Student: A lone tryptophan sits among the leucines and charged residues of this mostly helical site. The target is a CopG family transcriptional regulator from Microbacterium, and the binder is a nanobody.

Target: MAAQQARRRGPQPRGDRVGVTMRVPGDHAETYKQRADDLGIPLSSWITLALAEHEGLPVPDYVQKEIRKASAEREAREREQEINMLDLPRSA

Starting nanobody: QVQLVESGGGLVQAGGSLRLSCAASGFTLSDYSNWWYRQAPGKEREWVAAIYAEGGNIWYADSVKGRFTISRDNAKNTVYLQMNSLKPEDTAVYYCNVVNIRGRSSDTMYWGQGTQVTVSA

How do they meet?

Tutor: Every structure and binding effect here is predicted, and none is measured. Numbering runs sequentially along each chain, with no antibody scheme. That tryptophan, target W46, hydrogen-bonds to the backbone of the binder's CDR3 loop. CDR1 meets target L49 and V59, CDR2 covers the stretch from A52 to V59, and the framework rests against Q64, R68 and S71.

Student: In CDR3, I101 makes that bond to W46 and touches target L49 and A50. Does I101F reduce binding?

Tutor: Yes, it reduces predicted binding. Phenylalanine keeps target L49 and reaches E53, but loses A50 and the W46 bond, while CDR2 loses its backbone bonds to E53. The ring may be too bulky here.

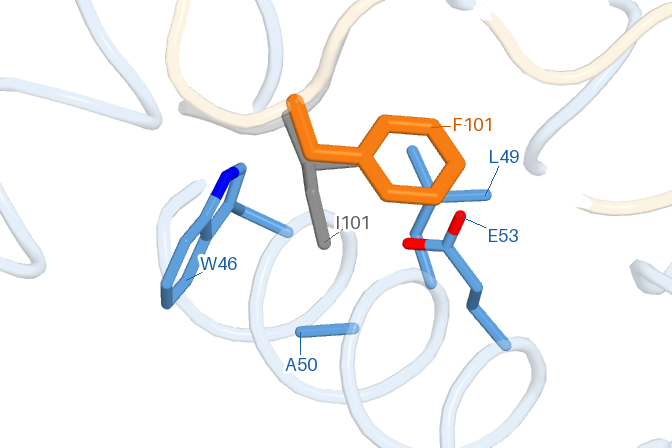
I101F beside target W46, L49, A50 and E53, with the old side chain gray, the new one orange and target residues blue. Here and below, any dashes link polar atoms that lie close in one sampled model; the description keeps to bonds found in a majority of the models.

Student: Would you expect I101E, at the same spot, to destabilise the complex?

Tutor: Yes, it is likely destabilised severely, and no reliable pose emerges. Burying a carboxylate against nonpolar side chains presumably costs too much.

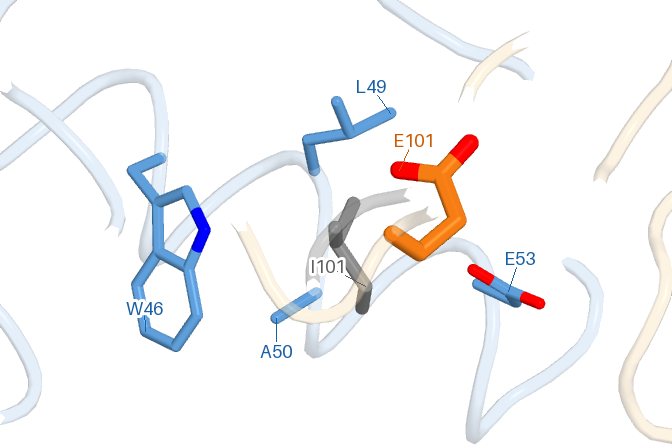
I101E laid onto the parent's pose, with target W46, L49, A50 and E53.

Student: Next door, binder R102 only grazes target R35. After R102Y, how well does the nanobody bind?

Tutor: Probably less well. Tyrosine merely brushes target R35, A50 and E53, and binder T108 loses its bond to the backbone of target D38. The positive charge may have suited the acidic E53 nearby.

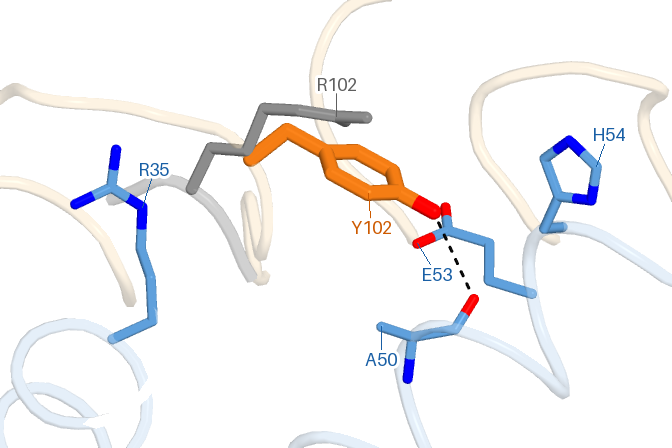
R102Y with target R35, A50, E53 and H54.

Student: In CDR1, W35 lies against target L49 and V59. Does W35L, together with R102E, reduce binding?

Tutor: Yes, predicted binding falls sharply, leaving no trustworthy pose. A smaller hydrophobic side chain and a reversed charge could both hurt, but this step cannot separate them.

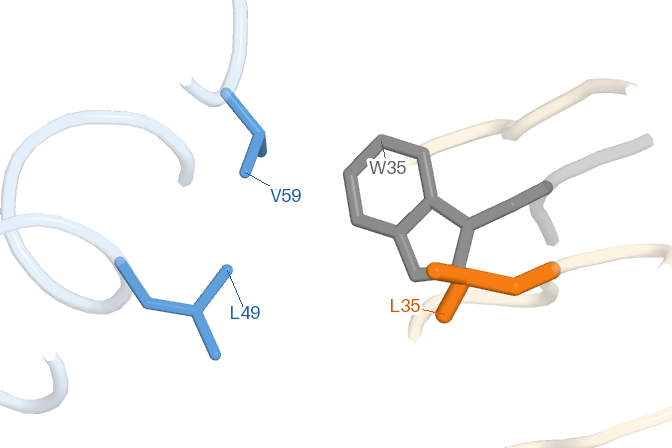
W35L with target L49 and V59.

Student: R104 in CDR3 hardly reaches target D38. Would you expect R104Q to destabilise the complex?

Tutor: No, stability likely stays about the same, and the change is not kept. Glutamine skims target R35 and D38, suggesting that the arginine's charge adds little.

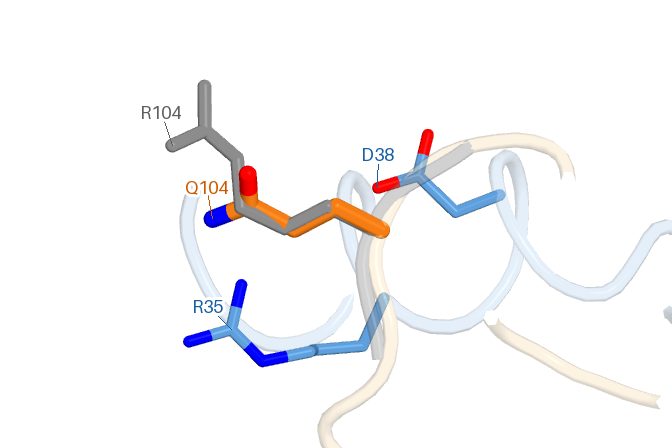
R104Q with target R35 and D38.

Student: V99 in CDR3 rests on target L39. How well does the nanobody bind after V99E?

Tutor: Probably far less well, with no dependable pose. Valine suits a leucine neighbour, whereas glutamate would likely have to shed water with nothing to compensate its charge.

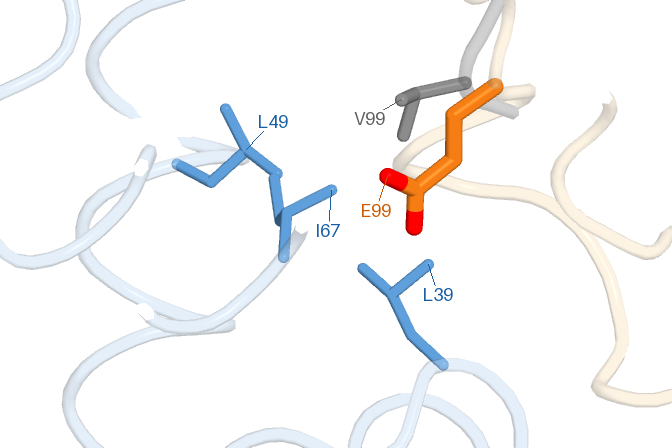
V99E laid onto the parent's pose, with target L39, L49 and I67.

Student: In CDR3, the S105 backbone bonds to target D38. Binder T108 touches target D38 and L39, and hydrogen-bonds to R74 and the D38 backbone. Does S105L with T108K reduce binding?

Tutor: Yes, the prediction is weaker binding. Lysine still touches D38 and L39 and leucine grazes D38, but those hydrogen bonds vanish. Their loss may outweigh a new salt bridge from binder R102 to target E53.

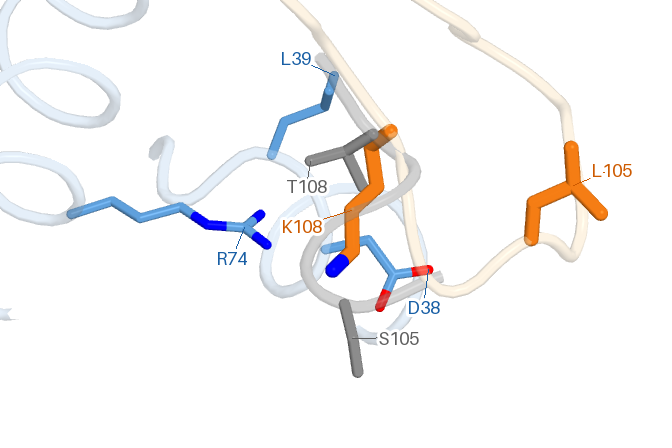
T108K and S105L with target D38, L39 and R74.

Student: Would you expect T108L alone to destabilise the complex?

Tutor: Yes, it is likely destabilised. Leucine stays against target D38 and L39 without the hydrogen bonds, and binder M109 loosens from target A70 and R74. Threonine's small, hydroxyl-bearing side chain seems to offer something that neither leucine nor lysine replaces.

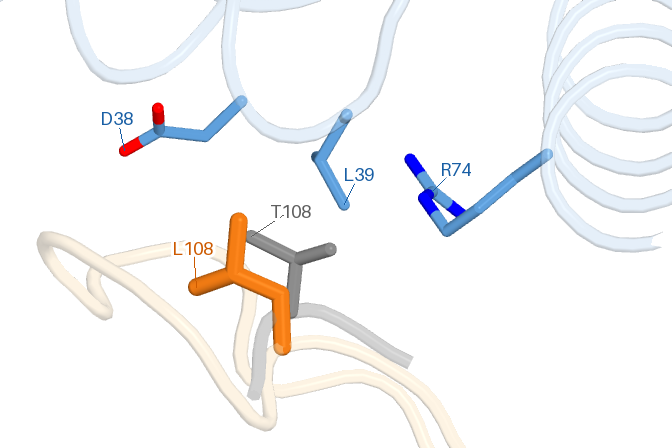
T108L with target D38, L39 and R74.

Student: Back at binder R104, on the fringe of target D38, how good is binding after R104S?

Tutor: Probably about as good as before, so the parent sequence stands. Serine also just brushes D38. As with glutamine, length and charge appear to matter little.

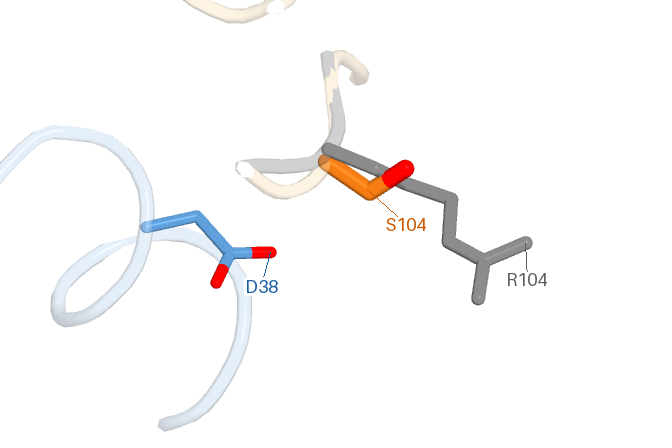
R104S with target D38.

Student: Binder I101 and S105 make backbone bonds to target W46 and D38, respectively. Does pairing I101F with S105E reduce binding?

Tutor: Yes, modelled binding drops. This time phenylalanine keeps the W46 bond and touches target L49, A50 and E53, while glutamate loses the D38 bond and binder Y37 leaves target R68. Repulsion from D38 may contribute, but I101F is already unfavorable alone.

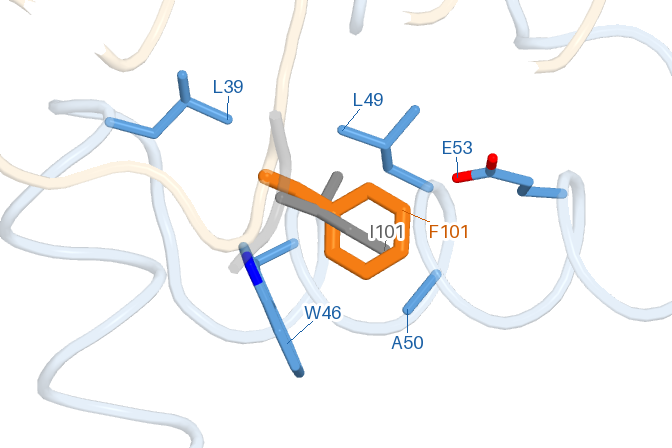
I101F with target L39, W46, L49, A50 and E53.

Student: Would you expect W35I, replacing the binder's ring against target L49 and V59, to destabilise the complex?

Tutor: Yes, it likely does. Isoleucine finds no lasting contact, and binder Y37 and Y52 lose target R68 and V59, respectively. The broad indole apparently spans a gap that smaller aliphatic side chains cannot.

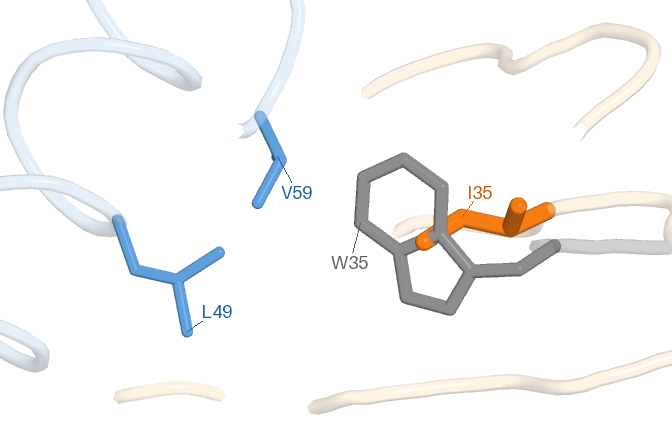
W35I with target L49 and V59.

Student: In CDR2, E54 touches target E53 and H54, bonding to E53 through its backbone despite their like charges. Binder S105 still bonds to target D38. After E54K with S105Y, how well does it bind?

Tutor: Probably about as well, and neither change is kept. Lysine retains the backbone bond and removes the repulsion, but binder A53 loses its bond to E53, and tyrosine only skims target D38 and R74. Gains and losses may cancel.

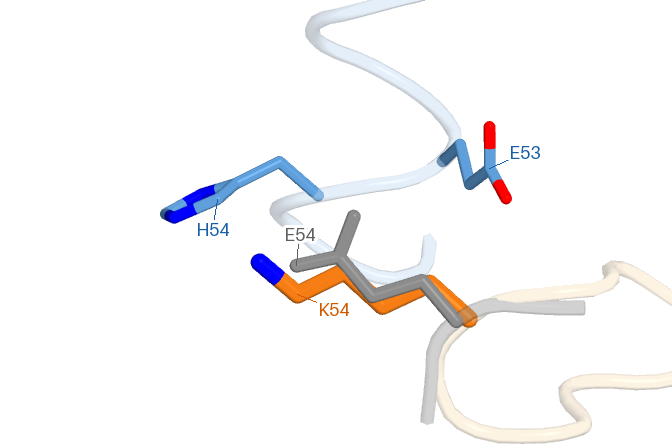
E54K with target E53 and H54.

Student: N97, at the base of CDR3, makes only glancing contact with target I67. Does N97M reduce binding?

Tutor: No, it increases predicted binding, and this becomes the parent sequence. Methionine still only grazes I67. Elsewhere, binder Y37 and W59 gain bonds to the backbones of target Q64 and L57, and binder E44 forms a salt bridge with target R68. A nonpolar residue may settle better near I67, though its own contacts do not explain the gain.

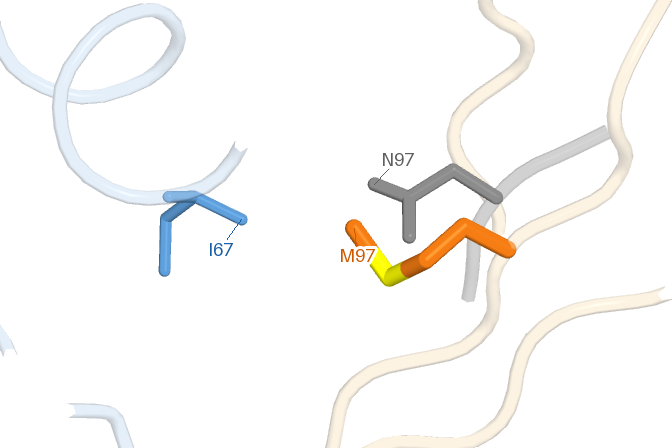
N97M with target I67.

Student: In this parent sequence, binder M109 lightly touches target L39, I67, S71 and R74, while binder I101 holds W46, L49 and A50. Would you expect I101L with M109T to destabilise the complex?

Tutor: No, it is likely stabilised, and both changes join N97M in the parent sequence. Leucine keeps the earlier contacts and also nestles against W46. Threonine meets S71 and hydrogen-bonds to R74. Binder Y37 gains a bond to target Q64, and binder V99 reaches target I67. Better nonpolar fit, the added hydroxyl or both could be responsible.

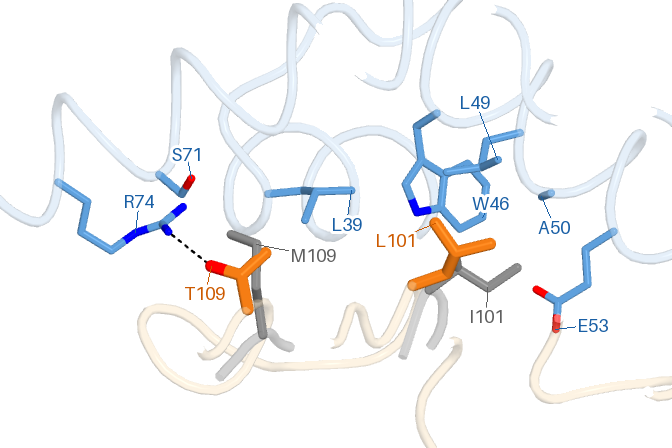
I101L and M109T with target L39, W46, L49, A50, E53, S71 and R74.

Student: S106 in CDR3 now just brushes target R74 and E78. After S106G, how well does the nanobody bind?

Tutor: Probably about as well, so serine stays. Glycine makes no persistent contact, which suggests those light touches contribute little.

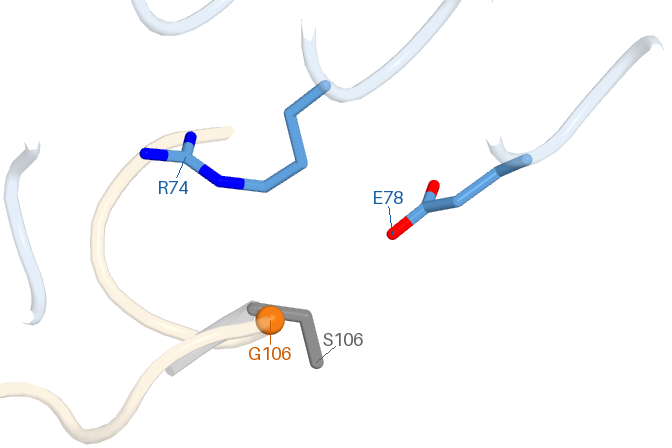
S106G with target R74 and E78.

Student: Binder G103 and R104 both graze target D38. Does G103S with R104L reduce binding?

Tutor: Yes, predicted binding falls greatly, and the pose shifts. The serine backbone bonds to target R35, leucine skims target T31 and R35, and binder E54 loses its hold on target E53. Since position 104 tolerates other changes, the loop may need glycine's flexibility, but leucine could also be at fault.

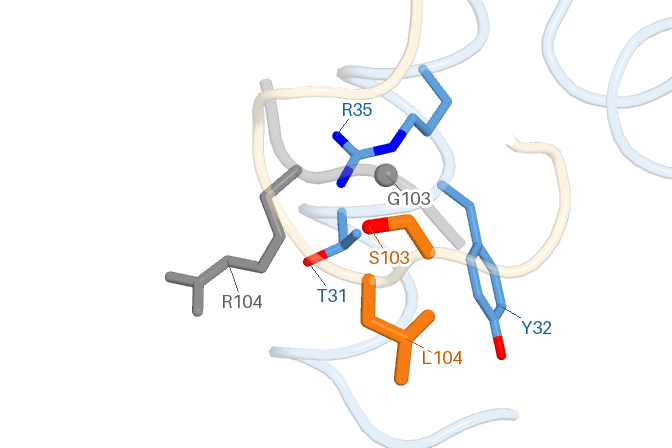
R104L and G103S with target T31, Y32 and R35, the parent laid onto the variant's pose.

Student: Which design comes out best overall?

Tutor: The one carrying N97M, I101L and M109T. It is predicted to bind far better than the start, with moderate confidence in its interface.

Final nanobody: QVQLVESGGGLVQAGGSLRLSCAASGFTLSDYSNWWYRQAPGKEREWVAAIYAEGGNIWYADSVKGRFTISRDNAKNTVYLQMNSLKPEDTAVYYCMVVNLRGRSSDTTYWGQGTQVTVSA

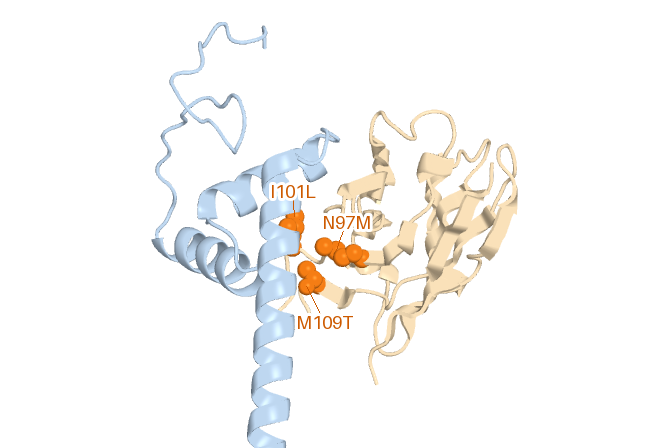
The final complex, with the target pale blue, the binder pale orange and side chains that differ from the start as orange spheres.

Student: So what does this target want from a binder?

Tutor: The predictions favor a nonpolar centre. On the binder, that means a broad W35 against target L49 and V59, valine at 99 and methionine at 97 near target I67, and a branched aliphatic residue at 101 beside target W46, L49 and A50. They favor threonine at 108 by target D38 and L39 and, at least alongside L101, at 109 by target S71 and R74.

Binder aromatics flank this centre, although no step tests them: Y52 and W59 cover the target's G56 to V59 loop, and Y37, W47 and W111 line its Q64 to S71 helix. Binder position 104 appears to accept glutamine or serine, and 106 glycine. The predictions weigh against glutamate at 99 or 101, phenylalanine at 101, tyrosine at 102, a smaller residue at 35, a larger one at 108, and G103S paired with R104L.